The target was an HPt domain-containing protein.

Target sequence: MSTIIDETCLENMQSLLGDQFSDTLEFCLTEFERLENEVKMTINSDLEAATRNAHSLKSNAAQFGAMSLSDVAREIEMALLANEVEKAKAEIDNLSEQVVASKSKLQHWITSSV

Starting minibinder: SYEGMTASELKEAIILTKFDIADTKDYIAYLIDLYKEAKEEDDPEAARLKRKIKSEKAALKLLKIQLAHLKRLRAEAKAGGDDDDDD

In silico complex, binder last:
Amino acid sequence: MSTIIDETCLENMQSLLGDQFSDTLEFCLTEFERLENEVKMTINSDLEAATRNAHSLKSNAAQFGAMSLSDVAREIEMALLANEVEKAKAEIDNLSEQVVASKSKLQHWITSSV
Amino acid sequence: SYEGMTASELKEAIILTKFDIADTKDYIAYLIDLYKEAKEEDDPEAARLKRKIKSEKAALKLLKIQLAHLKRLRAEAKAGGDDDDDD
């Protein structure tokens, strides 16, 4: 599975956030893992909550250019909106892989840039 | 990245971002109501809800920044001759 980070998005967000960029991105990285767990925790019992959790993860990922993670979260959200819970659950392993890989790439980007 | 988007595509992204902002505000209000109830009942769910509210407020701030950025990009696309809409 490929992991896609849009570095132009990162550079734009860095320009927009200025001194707050590093702290905001670090918070976002903790949110990736938290929101993944929220999707898993709610997907079998609360369809509306799972949909909102997937939506939040999609949005957070996109804001910092984690495009492949955002795409998997969007697939889960769309499947849940269509009431296709098994289709959404089939994407959970991909979601977990994308969270790990995208965090790693973003953390490397932070340490590689000034 | 919104690079290479036409003024019309940016207009659509602006509309969608505005809906996301409104929806996020409504969700935050809902979470605050749940939090107050959980806190009153001394429910450990209150801590999870408080963290979730913090998360959604941070996301809302970023959506507002995104909206301002999209509006600037659309203005630039229109100035560059990509004028395919009426506001």
């Amino acid at each position: 599975m490929s992991t896609i980070i849009d570095e132009t998005c990162l550079e734009n967000m860095q320009s927009l956030l200025g001194d707050q960029f590093s702290d905001t991105l670090e918070f976002c990285l903790t949110e990736f893992e938290r929101l993944e767990n929220e999707v898993k925790m709610t997907i079998n019992s609360d369809l509306e909550a799972a949909t909102r959790n997937a939506h939040s993860l999609k949005s957070n990922a996109a804001q910092f250019g984690a495009m492949s993670l955002s795409d998997v979260a969007r697939e889960i959200e769309m499947a849940l909106l269509a009431n296709e819970v098994e289709k959404a659950k089939a994407e959970i392993d991909n979601l977990s892989e994308q969270v790990v890989a995208s965090k790693s790439k973003l953390q490397h980007w932070i340490t590689s840039s000034v | 990245s919104y690079e290479g988007m036409t003024a019309s595509e940016l207009k659509e992204a602006i509309i969608l971002t505005k809906f996301d902002i409104a929806d996020t505000k409504d969700y935050i209000a809902y979470l605050i109501d749940l939090y107050k109830e959980a806190k009153e009942e001394d429910d450990p769910e209150a801590a999870r809800l408080k963290r979730k509210i913090k998360s959604e407020k941070a996301a809302l701030k970023l959506l507002k920044i995104q909206l301002a950025h999209l509006k600037r990009l659309r203005a630039e696309a229109k100035a560059g001759g990509d004028d395919d809409d009426d506001d």

All structures and binding outcomes below were predicted by computer, and none was measured.

## Mutant 1

The first mutant combined Ala13Gln, Tyr27Phe and Lys52Glu. In the starting binder, Ala13 had no stable contact, Tyr27 lay against target Arg52, and Lys52 formed a salt bridge with target Glu38 and a hydrogen bond with target Asn53. The replacements were predicted to improve binding, and all three entered the running best.

The binder shifted its pose. Phe27 rested against target Arg52 and His55, Glu52 formed a salt bridge with that arginine, and Gln13 remained unengaged. Offering the arginine both an aromatic face and an opposite charge probably helped, although no replacement was tested alone.

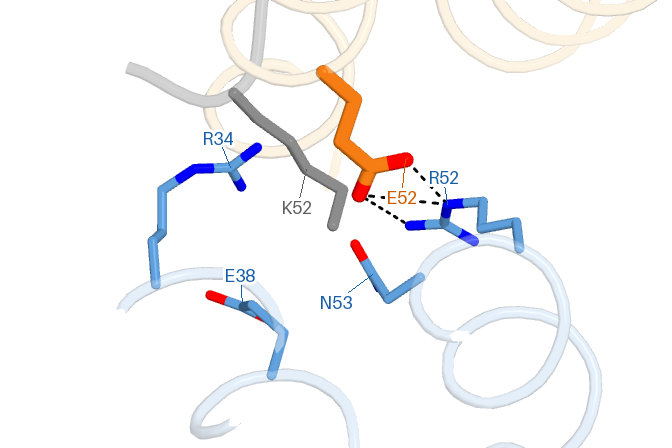
Lys52Glu, with the old side chain in gray, the new in orange, and target Arg34, Glu38, Arg52 and Asn53 in blue. In every panel, a dashed line is a polar contact in that particular model; the text follows the consensus of the predictions, so the two can differ.

## Mutant 2

Tyr30His and Ser55Tyr replaced residues that hydrogen-bonded to target Glu48 and Glu31, respectively. The pair was expected to hurt binding severely. No reliable pose emerged, perhaps because tyrosine was too large for the serine's place.

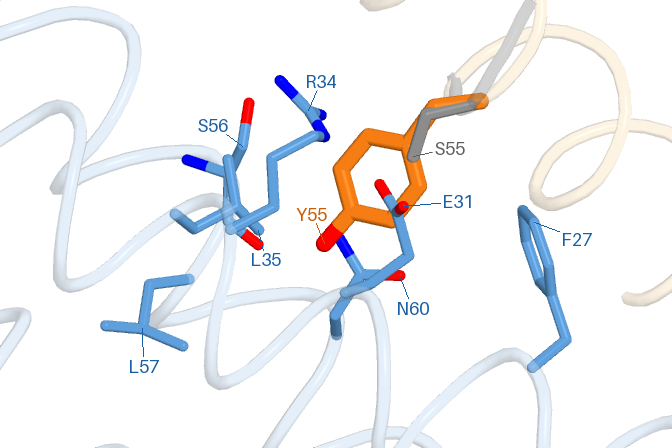
Ser55Tyr overlaid on the earlier pose, near target Phe27, Glu31 and Arg34.

## Mutant 3

Leu62Ile altered a side chain nestled among target Leu17, Thr24, Gln63 and Phe64. This single replacement was predicted to improve binding and was kept. Ile62 still touched target Gln63 and Phe64 but exchanged the other partners for Met13. Since the two isomers are similarly hydrophobic, shape was the likely advantage.

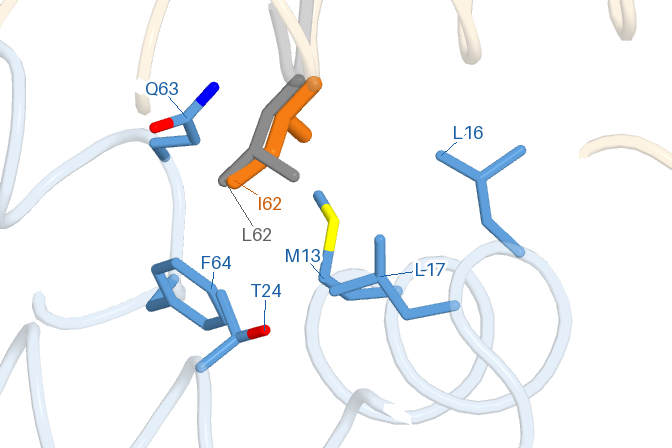
Leu62Ile among target Met13, Leu17, Thr24, Gln63 and Phe64.

## Mutant 4

Next came Glu56Gln, Ile62Thr and Leu63Asn. Glu56 had hydrogen-bonded to target Ser56, Ile62 had contacted target Met13, Gln63 and Phe64, and Leu63 had grazed that glutamine. The combination was predicted to impair binding greatly.

Gln56 kept its hydrogen bond and Asn63 gained one to target Gln63, but Thr62 lost target Phe64, and binder Glu52 switched from target Arg52 to Arg34. A small polar threonine may have suited the hydrophobic patch poorly.

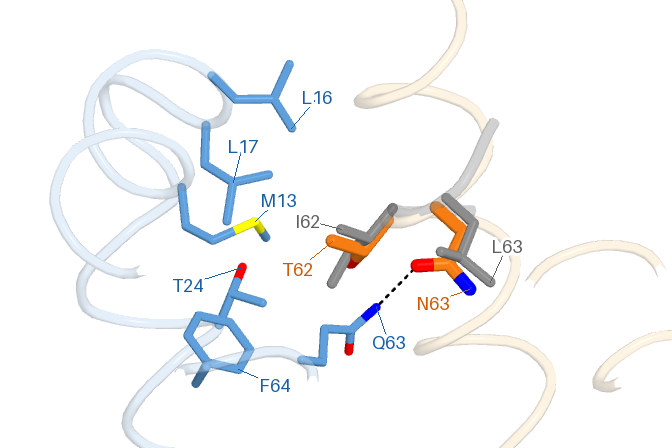
Ile62Thr and Leu63Asn beside target Met13, Gln63 and Phe64.

## Mutant 5

Glu52Leu and Glu56Tyr replaced the acids that engaged target Arg52 and Ser56. Binding was expected to suffer badly, and the binder could not be placed with confidence. Leucine cannot form a salt bridge, and tyrosine may have crowded the interface.

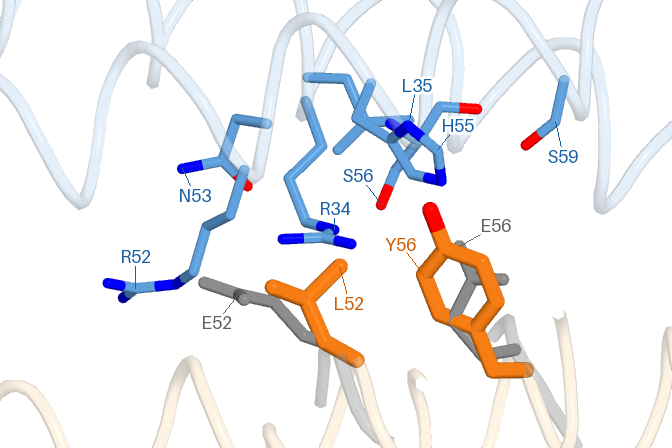
Glu52Leu and Glu56Tyr overlaid on the earlier pose, near target Arg52, Asn53 and Ser56.

## Mutant 6

Ser1Asn, Ala58Met and Gln66Asp changed three lightly engaged residues. Ser1 had brushed target Thr8 and Asn12, Ala58 target Phe27, and Gln66 target Met13 and Leu16. A large impairment of binding was predicted, with no dependable pose. Added bulk at binder position 58 or a charge beside hydrophobic residues could have been responsible.

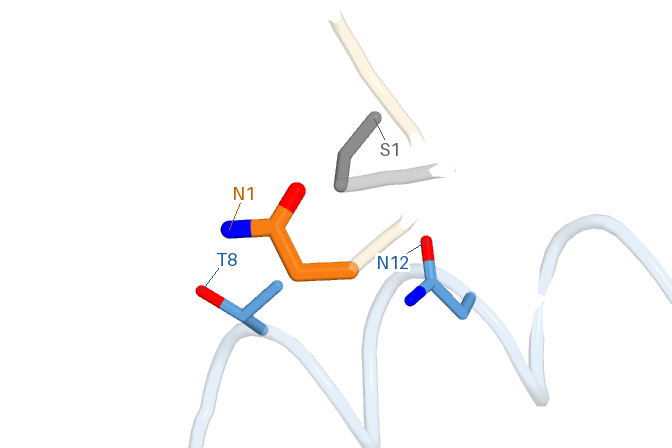
Ser1Asn overlaid on the earlier pose, beside target Thr8 and Asn12.

## Mutant 7

This mutant carried Tyr30Phe, Leu34Glu and Ser55Gly. Tyr30 and Ser55 had hydrogen-bonded to target Glu48 and Glu31, while Leu34 had skimmed target Glu48 and Arg52. Together the replacements were expected to hurt binding greatly. Both hydrogen bonds disappeared with the hydroxyl groups, and Glu34 sat near target Glu48, where repulsion probably added to the cost.

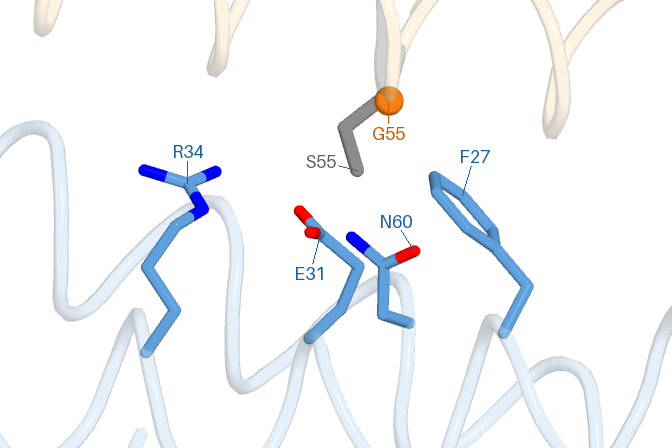
Ser55Gly near target Phe27 and Glu31.

## Mutant 8

Leu31Tyr and Leu63Phe replaced leucines in slight contact with target Arg52 and Gln63, and Glu56Met replaced the partner of target Ser56. The set was predicted to impair binding sharply. The pose was uncertain, so crowding by the new rings remained only a possible explanation.

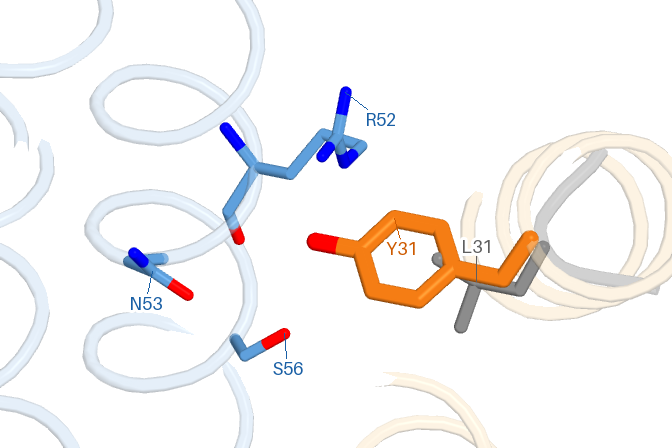
Leu31Tyr with target Arg52, Asn53 and Ser56.

## Mutant 9

Leu34Val, Leu49Trp and Arg51His came together. Both leucines had touched target Arg52, Leu34 only faintly, and Arg51 had paired with target Glu31 while lying against the like-charged target Arg34. These changes were expected to hurt binding badly, and no trustworthy pose was found. Mostly neutral histidine would be a poor substitute in a salt bridge, and tryptophan may not have fitted.

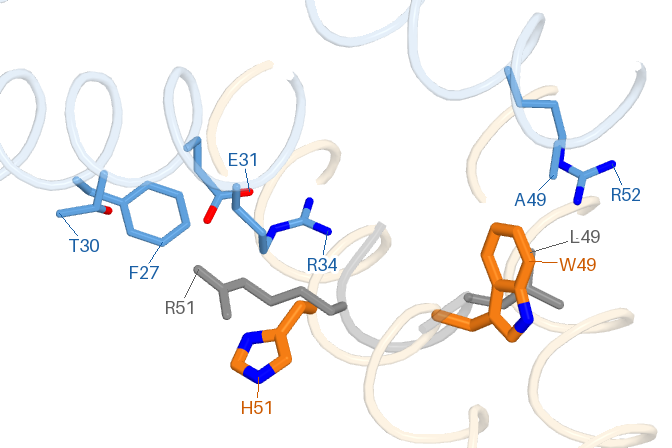
Arg51His and Leu49Trp near target Glu31, Arg34 and Arg52.

## Mutant 10

Leu49Ile and Glu56Lys altered contacts with target Arg52 and Ser56, respectively. The prediction was for greatly impaired binding. Ile49 only grazed the arginine, and Lys56 made no hydrogen bond, merely brushing target Ser56, Ser59 and Asn60. A long, positive side chain may have been unsuitable on a surface already bearing arginines.

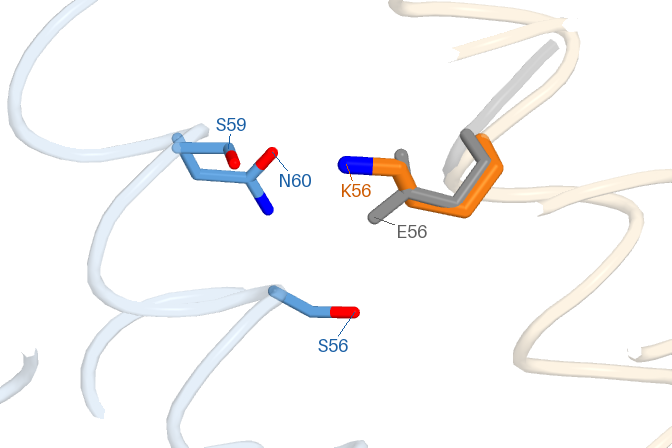
Glu56Lys beside target Ser56, Ser59 and Asn60.

## Mutant 11

Tyr30Ser, Leu49Met and Leu63Gln replaced residues that touched target Glu48, Arg52 and, lightly, Gln63. They were predicted to impair binding severely. Ser30 had no lasting contact, Gln63 remained marginal, and Met49 scarcely reached target Arg52, which also lost its salt bridge to binder Glu45. Looser packing around the arginine may have contributed, despite a new contact from binder Leu34.

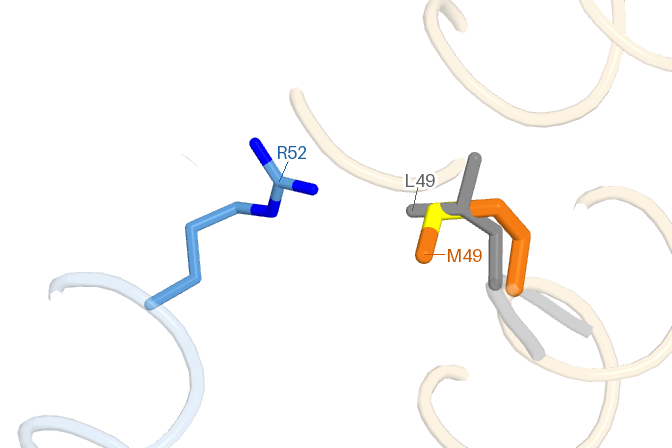
Leu49Met beside target Arg52.

## Mutant 12

Ala59His and Ala59's helix-mate replacement, His69Tyr, both lay on the binder's second helix. The Ala59 backbone had hydrogen-bonded to target Gln63, and His69 had leaned on target Leu16. The pair was expected to help binding and joined the running best.

His59 kept the backbone bond, added a side-chain hydrogen bond to target Gln63, and lay against both that residue and target Ser59. Tyr69 covered target Ser15 as well as Leu16. Elsewhere, binder Glu52 gained target Asn53 and binder Gln66 gained target Leu16, though Ile62 lost target Met13. Both larger side chains apparently reached underused surface, but their contributions could not be separated.

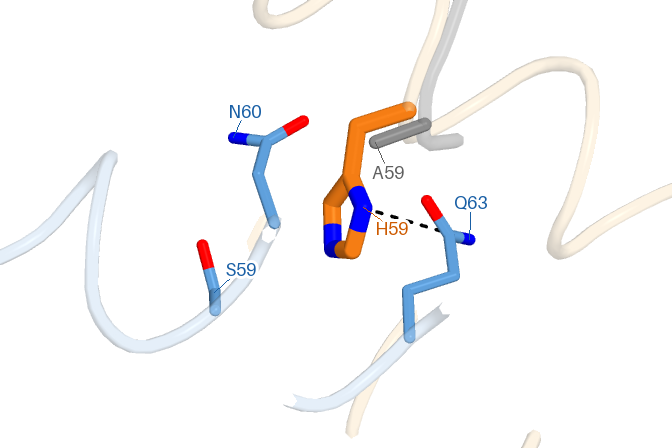
Ala59His with target Ser59, Asn60 and Gln63.

## Mutant 13

Glu3Tyr and Leu31Asp changed residues that brushed target Ser15 and Arg52, while Tyr69Leu replaced the ring over target Ser15 and Leu16. This mutant was predicted to impair binding. Tyr3 hydrogen-bonded to the serine and Asp31 formed a salt bridge with the arginine, but binder Glu45 and Leu49 lost that arginine, and Leu69 retained only target Leu16. The new polar contacts seemingly did not repay these losses.

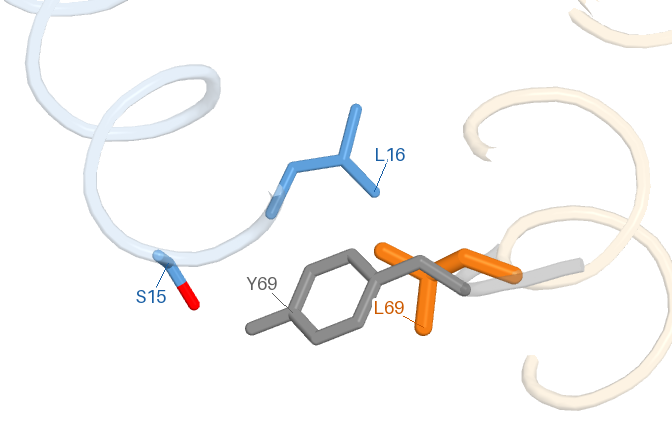
Tyr69Leu beside target Ser15 and Leu16.

## Mutant 14

Here Tyr69Leu accompanied Ser1Asn and Glu52Asp. Tyr69 had covered target Ser15 and Leu16, Ser1 had skimmed target Thr8 and Asn12, and Glu52 had held target Arg52 and Asn53. The three were expected to hurt binding.

Asn1 engaged its neighbors more closely, but Leu69 again lost target Ser15, and Asp52 paired with target Arg34 instead. Aspartate, one methylene shorter than glutamate, may have lacked the reach for the original partners.

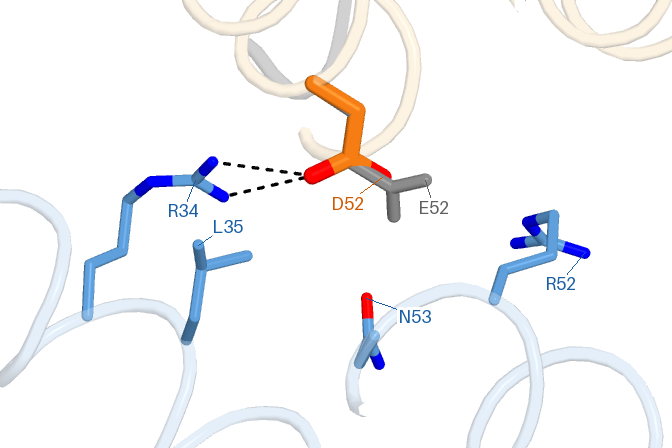
Glu52Asp near target Arg34, Arg52 and Asn53.

## Mutant 15

Leu49Lys, Ser55Gly and Glu56Ala replaced the partners of target Arg52, Glu31 and Ser56, respectively. Predicted binding was essentially unchanged, and the running best stood. Both hydrogen bonds vanished and Lys49 placed a positive charge near the arginine. New packing may have compensated, with binder Tyr30 and Leu34 meeting target Arg52 and binder Lys54 meeting target Phe27.

The two hydrogen bonds thus appeared dispensable in this background, suggesting that earlier losses involving positions 55 and 56 owed more to the incoming side chains or to accompanying replacements.

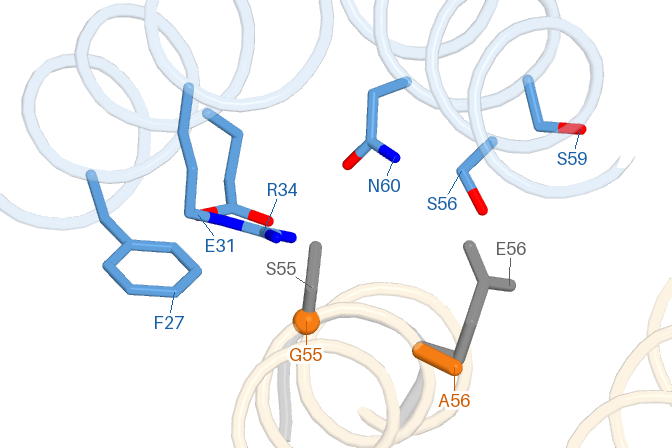
Ser55Gly and Glu56Ala near target Phe27, Glu31 and Ser56.

## Mutant 16

Glu45Met, Glu52Lys and Glu56Trp replaced three acids. Glu45, close to target Asp46, had shared target Arg52 with Glu52, and Glu56 had bonded to target Ser56. The replacements were predicted to impair binding greatly, and no convincing pose remained. Removing both of the arginine's acidic partners while adding a bulky ring was a plausible cause.

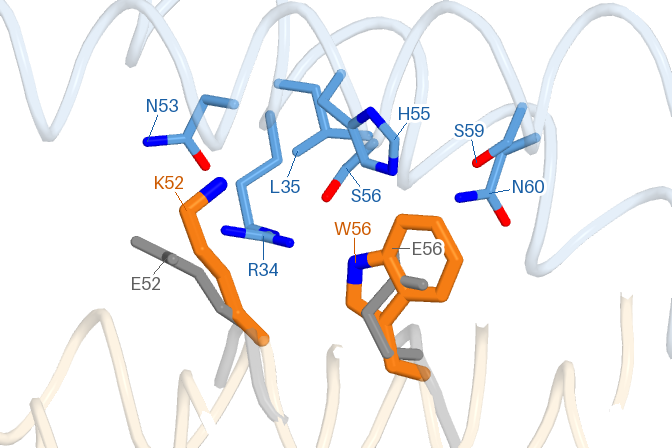
Glu52Lys and Glu56Trp overlaid on the earlier pose, near target Arg34, Asn53 and Ser56.

## What the predictions favored

Mutant 12 was the overall best, carrying Ala13Gln, Tyr27Phe, Lys52Glu, Ala59His, Leu62Ile and His69Tyr. Its interface was modelled with confidence, and it was predicted to bind far better than the starting design.

Final sequence: SYEGMTASELKEQIILTKFDIADTKDFIAYLIDLYKEAKEEDDPEAARLKREIKSEKAHLKILKIQLAYLKRLRAEAKAGGDDDDDD

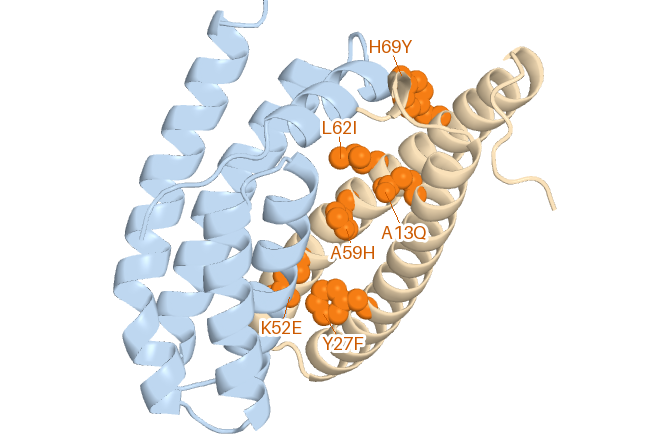
The final complex, with the target in pale blue, the binder in pale orange and the side chains that differ from the start as orange spheres.

The predictions favored a binder that surrounded target Arg52 with an aromatic ring at position 27, leucine at 49 and glutamates at 45 and 52. Nearby, binder Arg48 and Arg51 paired with target Glu38 and Glu31, and binder Tyr30 hydrogen-bonded to target Glu48. Farther along the second helix, the preferred binder had histidine at 59 against target Ser59 and Gln63, isoleucine at 62 against target Phe64, and Ile65, Gln66 and Tyr69 around target Leu16. Only the benefit of Ile62 was isolated.

Binder positions 55 and 56 tolerated small residues, whereas every mutant with an aromatic ring at either fared much worse. The predictions also argued against a polar residue at 62, a shorter or non-acidic one at 52, leucine at 69 and an acid beside target Glu48, although each warning rested on mutants with several replacements.